Designing a minibinder against the small subunit of acetolactate synthase

The target is the small subunit of bacterial acetolactate synthase, the regulatory partner of an enzyme that helps make branched-chain amino acids.

Target sequence: MRHVLSAVVQNVPGVLAHISGMLASRGYNIDSLAVGETEDPNLSRMTFVVVGDDRVLEQVRKQLEKIVTVVKVVDVSSQDYVERDLMLVKVQAASGEARSEIRELVDIFRGRIVDVGADEVMIEISGRESKIEAFIERMRPFGITELVRTGRIAMVRSDNGTTAAGGGPRLHDSSIRKYVN

The starting design is a 65-residue minibinder: SDLRRRYPHLDPDNVPPSALGIDDMSPPFRTSSGDSVQGVFDPAHDILYVFLRERGSDRWRLIAD

Backbone model:
């Protein structure tokens, strides 16, 4: 079973090393990790895809919450959310028939060809896990020579569209301020 | 999945692309292996549905949303 956790952390040196070290020392099965700045440049968001049951997920959540630089941990997969991953993939395309077929599939999946070589093409595609995996399976018969992904990021959906753009209640700002100097 | 959420009465393993009632559809594309692939885009919700009909099958199934 896969779970999506989101951790908001202070954007200070060593925070990533500390968190990854904790995860590695405890042997948790982490499928992917994505990190980037939030709307507050003093804070970063780490998105983890954790493989395990609910007990493993709760252990990971508890261990993250013990870290003083971790501001907040959210189990995103327990809620209604949007997920995205970005992939670059190189696919063999030596024949005109292969190139034509690849171009049609890229158009259907709403991807982009971003580089063209003599015997291969590079494709950019983004979306949720099912779209990325379905595209990979369509490209596999041509031969995939190289593939790179950012890993999933995820965000909990707005509540019935009544929540103002830019996030939830101002109470989160108050909580965050006690950890940011 | 978005199909299950938005069309709970449809079976993802047996659903023609036209059943969604969405105008923005690609033409079906037959691959060299004989499979067919078709995309349907819902601009109101920013959802791309992708369907596959395997060679020898008369059924479409959802492979991505």
């Amino acid at each position: 079973m896969r779970h999506v956790l989101s951790a908001v952390v202070q954007n200070v040196p060593g925070v990533l090393a500390h968190i990854s070290g904790m995860l590695a020392s405890r042997g948790y099965n982490i499928d992917s990790l994505a990190v980037g700045e939030t709307e507050d440049p003093n804070l970063s968001r780490m998105t983890f895809v954790v493989v395990g049951d609910d007990r493993v997920l709760e252990q990971v959540r508890k261990q993250l919450e013990k870290i003083v630089t971790v501001v907040k941990v959210v189990d995103v997969s327990s809620q209604d959310y949007v997920e995205r991953d970005l992939m670059l993939v190189k696919v063999q395309a030596a024949s005109g028939e292969a190139r034509s077929e690849i171009r049609e599939l890229v158009d259907i999946f709403r991807g982009r060809i971003v580089d063209v070589g003599a015997d291969e093409v590079m494709i950019e595609i983004s979306g949720r896990e099912s779209k990325i995996e379905a595209f990979i399976e369509r490209m596999r018969p041509f031969g995939i020579t190289e593939l790179v992904r950012t890993g999933r990021i995820a965000m909990v959906r707005s509540d019935n569209g009544t929540t103002a753009a830019g996030g939830g209640p101002r109470l989160h700002d108050s909580s965050i301020r006690k950890y940011v100097n | 999945s978005d199909l299950r959420r938005r069309y709970p009465h449809l079976d993802p393993d047996n659903v023609p692309p036209s059943a969604l009632g969405i105008d923005d559809m690609s033409p079906p594309f037959r691959t060299s292996s004989g499979d067919s692939v078709q995309g349907v885009f819902d601009p109101a919700h920013d959802i791309l549905y992708v369907f596959l009909r395997e060679r020898g099958s008369d059924r479409w199934r959802l492979i991505a949303d």

The site centers on two helical stretches of the target. One carries E101, E104, L105, I108 and F109, and the other carries S130, K131, A134 and R138. Nearby loops add D80, R110, R128 and R157. The binder meets this surface mainly with its four strands, along with its first helix and some loops.

Every structure and outcome here comes from computer models of the complex, not from measurement. Each round changes the baseline, the best design so far, and is compared with it.

Round 1. The binder's terminal residue, D65, makes backbone hydrogen bonds with the target's R128 and S130. Could D65E boost the binder's affinity for the target?

Prediction: No, binding likely stays level. E65 keeps the bond to S130 and loses the one to R128. The charge is unchanged and these contacts involve the backbone, so side-chain length probably matters little. The baseline stays as it is.

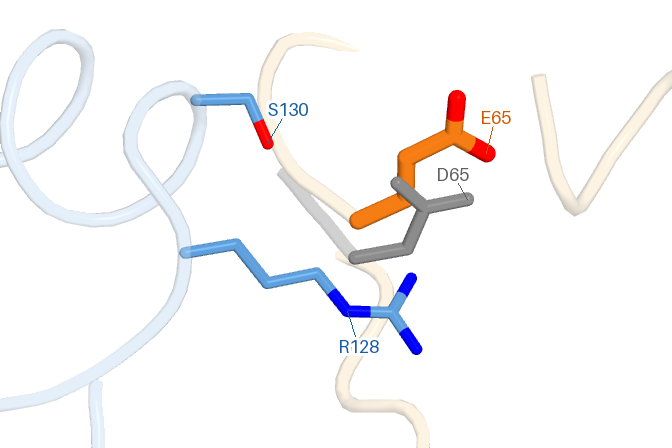
D65E near the target's R128 and S130, with the old side chain in gray, the new one in orange and target residues in blue. Only one of the repeated predictions is pictured each time, with dashes for its possible hydrogen bonds; the discussion ignores those that don't recur across predictions.

Round 2. A64, in the binder's fourth strand, rests against the target's K131. Say we engineer A64E into the binder. Gain, loss, or no real change in binding?

Prediction: A large loss. The model no longer places the binder with confidence, so there are no new contacts to interpret. A glutamate beside a lysine looks attractive, but this spot may have room for little more than alanine's methyl group. The change is dropped.

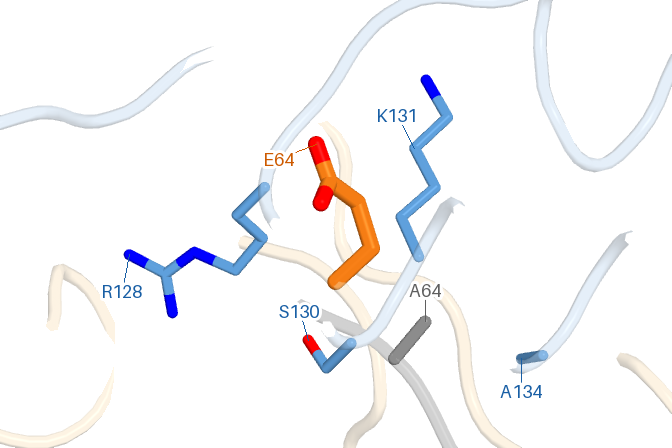
A64E with the target's R128, S130, K131 and A134.

Round 3. L48, in the binder's third strand, lies against the target's F109 and R110. What's L48D likely to do to binding?

Prediction: Likely enhance it. D48 gives up that packing and forms salt bridges with the target's R110 and K131, while the binder's D24 loses its bridge to R110. A position within reach of these positive side chains seems better served by a carboxylate than by a hydrocarbon. L48D joins the baseline.

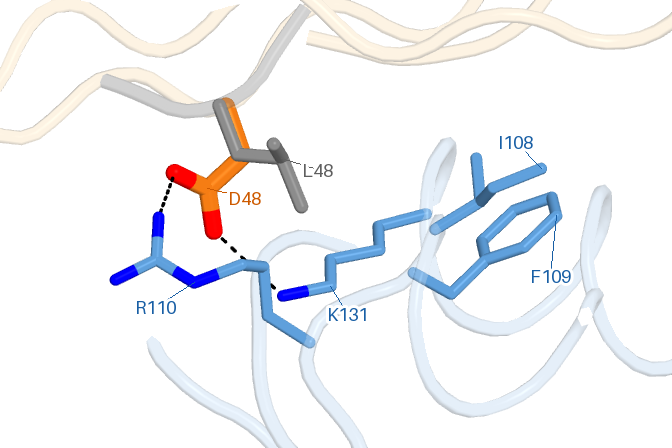
L48D with the target's I108, F109, R110 and K131.

Round 4. V37, in the binder's second strand, touches the target's L105 and I108. Could V37I strengthen binding?

Prediction: No, it likely stays about the same. I37 keeps those contacts and also reaches the target's R138. Both side chains are branched and hydrophobic, and valine may already cover the useful part of this patch. The baseline keeps V37.

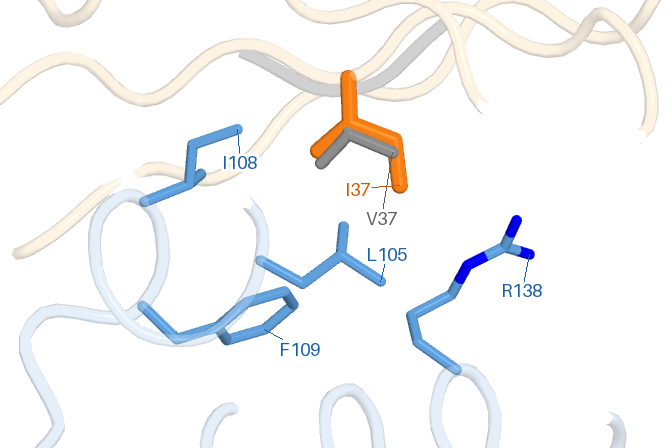
V37I with the target's L105, I108, F109 and R138.

Round 5. V50, in the binder's third strand, sits against the target's F109. Say we make the change V50I. Gain, loss, or no real change in binding?

Prediction: A gain. I50 still meets F109, and the binder's A64 now touches the target's S130 as well. Isoleucine suits a strand just as valine does, and its extra carbon probably fills the space beside the aromatic ring more snugly. V50I is carried forward.

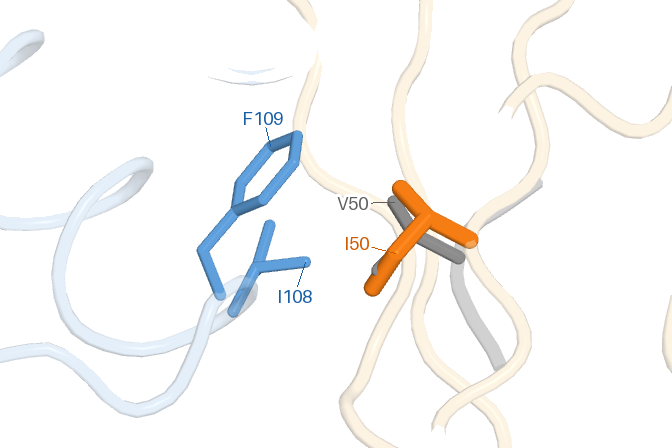
V50I with the target's I108 and F109.

Round 6. F41, in the binder's second strand, lies against the target's R110. What's F41D likely to do to binding?

Prediction: Likely diminish it greatly. D41 still touches R110 and even forms a salt bridge with it. Elsewhere, the binder's R5 comes close to the target's like-charged R157, and the binder's A64 loses the target's S130. An aromatic ring can lie flat against an arginine, and that broad contact may be worth more than another acid near one already paired with the binder's D48. F41 stays.

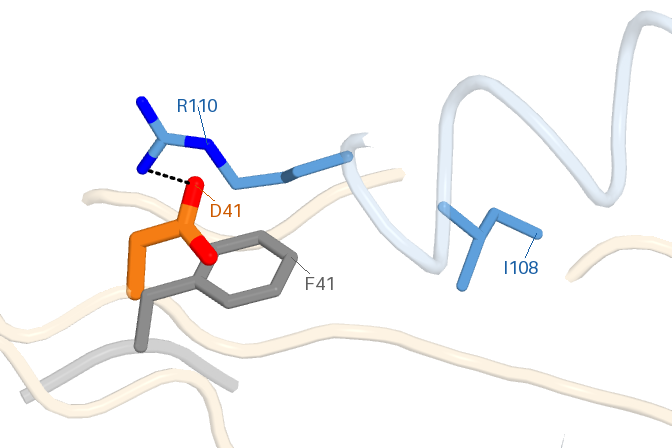
F41D with the target's I108 and R110.

Round 7. F29, in the binder's first strand, spreads across the target's E101, E104, L105 and I108. Could F29M boost affinity?

Prediction: No, binding likely holds steady. M29 touches the same residues. The binder's D46 gains a salt bridge to the target's R110, and its D48 packs against the target's K131, with no net benefit. A long, flexible hydrophobic side chain appears to cover this helix face about as well as a ring. The baseline is unchanged.

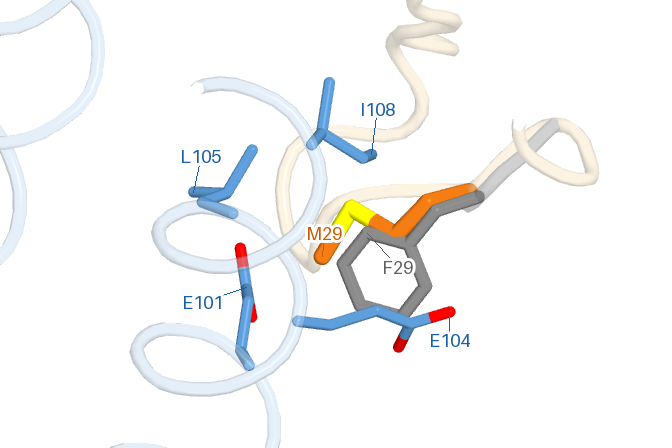
F29M with the target's E101, E104, L105 and I108.

Round 8. The binder's A64 now nestles against the target's S130 and K131. Say we introduce A64L. Gain, loss, or no real change in binding?

Prediction: A large loss. L64 touches the same residues, and the binder's D48 packs against K131. However, the binder's I63 loses the target's A134, and its D35 loses a salt bridge to the target's R138. Since both glutamate and leucine fare badly here, size is the likely problem: a bigger side chain may pry the binder off this helix. A64 stays.

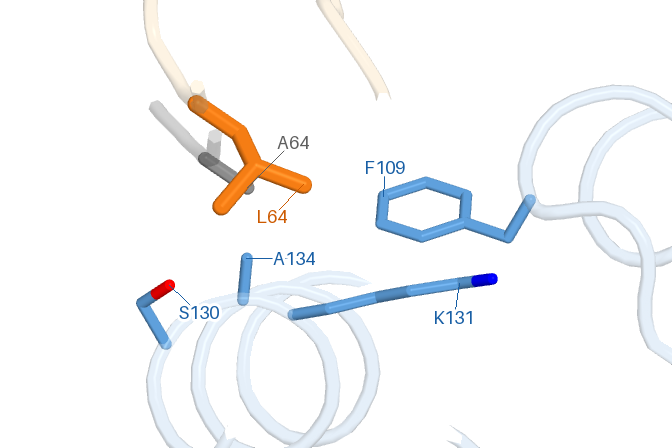
A64L with the target's F109, S130, K131 and A134.

Round 9. We return to the binder's F41 and its contact with the target's R110. What's F41L likely to do to binding?

Prediction: Likely diminish it, though less than aspartate does. L41 still touches R110. The binder's D48 packs against the target's K131, and its R5 again approaches the target's R157. Hydrophobicity alone seems insufficient at position 41, which fits a preference for a flat ring against arginine. The change is set aside.

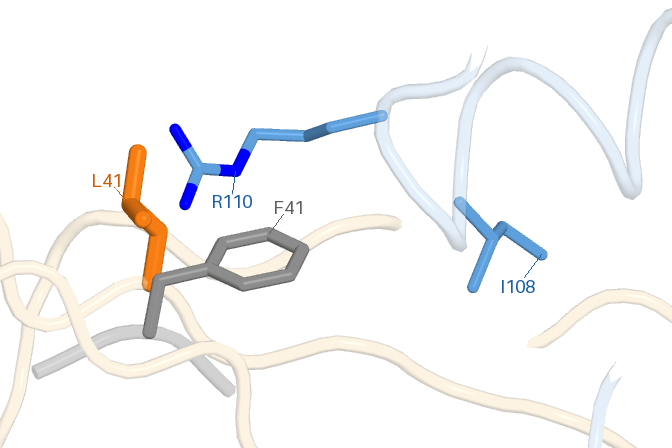
F41L with the target's I108 and R110.

Round 10. In the binder, F29 covers the target's E101, E104, L105 and I108, F41 meets the target's R110, and Y49, in the third strand, has no lasting contact with the target. Could F29V/F41H/Y49W improve binding?

Prediction: No, it likely reduces binding. V29 reaches only E104 and I108. H41 keeps the packing on R110 and adds a hydrogen bond to it, and W49 stays clear of the target. At the target's S130, the binder's D65 gains a hydrogen bond and its A64 loses contact. The reduced coverage at position 29 is a plausible cause, but the changes come together and none can be singled out. None is kept.

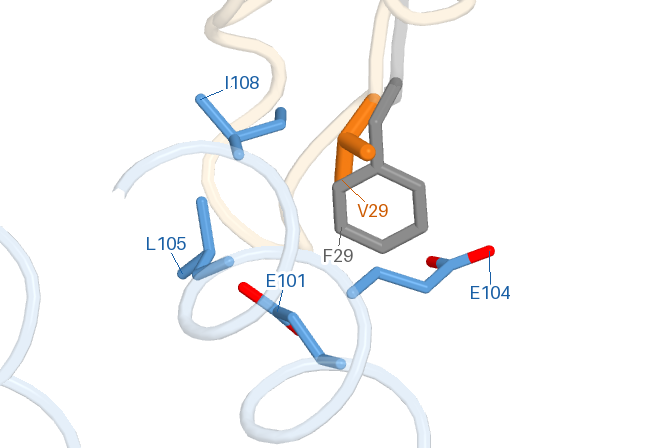
F29V with the target's E101, E104, L105 and I108.

Round 11. The binder's D48 forms salt bridges with the target's R110 and K131. Say we substitute D48I. Gain, loss, or no real change in binding?

Prediction: A loss. I48 only packs against R110, and the binder's A64 slips away from the target's S130. Leucine and isoleucine both trail aspartate here, which supports the idea that charge pairing is what this position contributes. D48 stays.

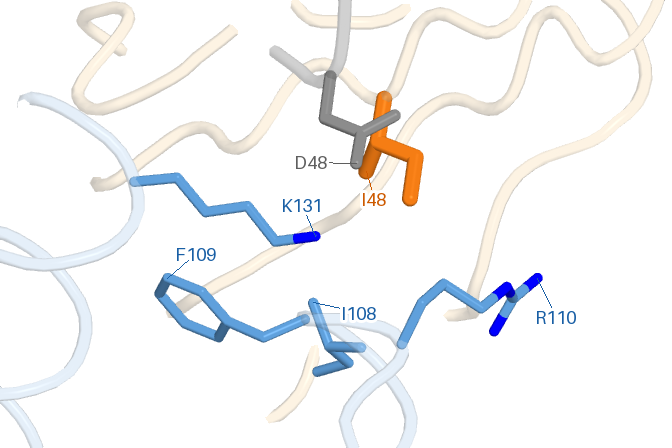
D48I with the target's I108, F109, R110 and K131.

Round 12. D2, in the binder's first helix, forms a salt bridge with the target's R128. What's D2R likely to do to binding?

Prediction: Likely nothing. R2 packs against R128, putting like charges side by side. The original bridge may be exposed to water and worth little, or the new packing may offset the repulsion. The baseline keeps D2.

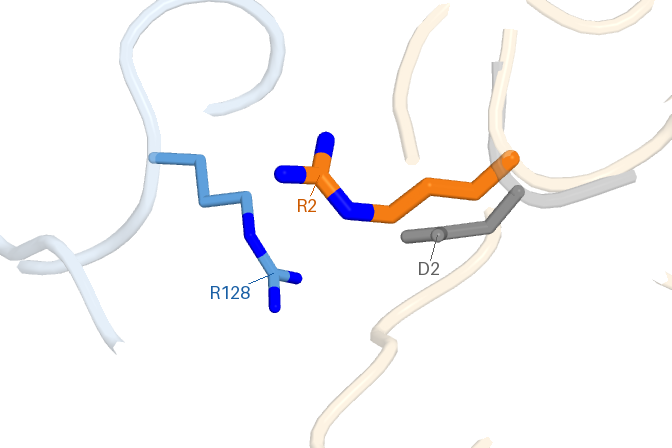
D2R with the target's R128.

Round 13. The binder's F41 still rests on the target's R110. Could F41E strengthen binding?

Prediction: No, it likely reduces binding sharply. E41 touches R110 and forms a salt bridge with it. The binder's D46 loses a bridge to the target's R84, and its A64 loses the target's S130, while its D2 pairs with the target's R157 and its R5 draws near that same arginine. Both acids fare worse than leucine, suggesting that beyond the loss of the ring, extra negative charge near the binder's D46 and D48 is costly. F41 is retained.

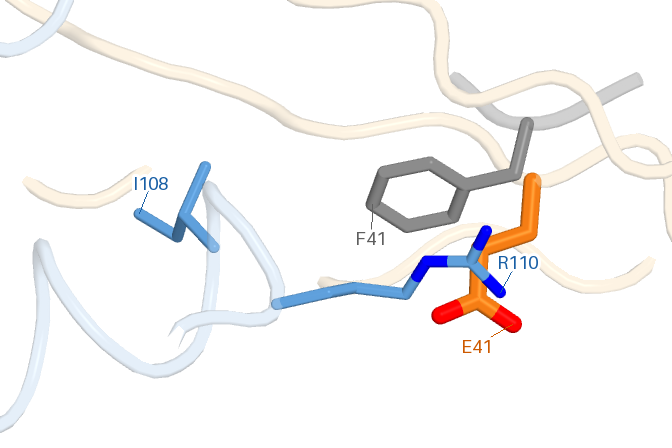
F41E with the target's I108 and R110.

Round 14. In the binder's loops, S18 has no persistent target contact and P27 only grazes the target's I108, while the binder's F41 lies on the target's R110. Say we engineer in S18R/P27E/F41H. Gain, loss, or no real change in binding?

Prediction: A gain. H41 packs against R110 and hydrogen bonds to it, while R18 and E27 engage the target no more than the residues they replace. The binder's R5 gains a salt bridge to the target's D80, its D46 gains a backbone hydrogen bond with the target's R84, and its R6 comes near the like-charged target residue R157. Histidine keeps a flat ring and adds a polar partner, which could help. Yet it also appears in the losing set of round 10, and the loop changes could act indirectly, so the credit goes to the combination. All three changes enter the baseline.

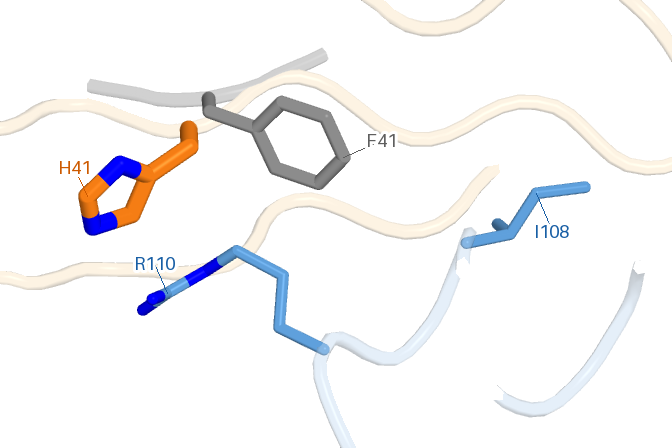
F41H with the target's I108 and R110.

Round 15. D46, in the binder's third strand, forms salt bridges with the target's R84 and R110, plus a backbone hydrogen bond with R84. What's D46W likely to do to binding?

Prediction: Likely diminish it greatly. W46 merely brushes R84, and the binder's D24 regains its bridge to R110 without making up the loss. A bulky neutral ring probably cannot replace a small acid that links these arginines. D46 stays.

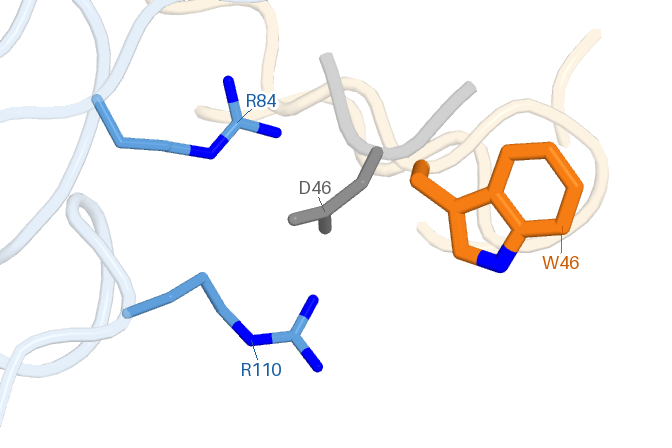
D46W with the target's R84 and R110.

The best design overall is the baseline from round 14, carrying S18R/P27E/F41H/L48D/V50I. It is predicted to bind far better than the starting design, and its interface is modelled with confidence.

Final sequence: SDLRRRYPHLDPDNVPPRALGIDDMSEPFRTSSGDSVQGVHDPAHDIDYIFLRERGSDRWRLIAD

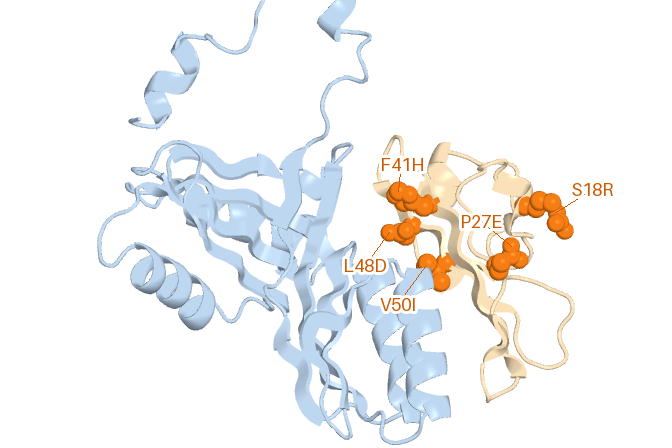
The whole final complex, with the target in pale blue, the binder in pale orange and the side chains that differ from the start as orange spheres.

What does this target want from a binder? The predictions favor hydrophobic cover for the target's L105, I108 and F109. On the binder, that means phenylalanine or methionine at position 29, valine or isoleucine at 37, and isoleucine at 50. Beside this patch, they favor aspartates at binder positions 46 and 48 to pair with the target's R84, R110 and K131. Binder position 41 does best with a flat ring against R110, either phenylalanine or, in the combination tested, histidine. Binder position 64 should stay as small as alanine beside the target's S130 and K131, while positions 2 and 65 tolerate the changes tried.

The predictions argue against bulk at binder position 64, acids or leucine at 41, and hydrophobic replacements for the aspartates at 46 and 48. Even around one target arginine, R110, the same acid is predicted to help from one binder position and hurt from another, so a new salt bridge must be weighed against what it replaces.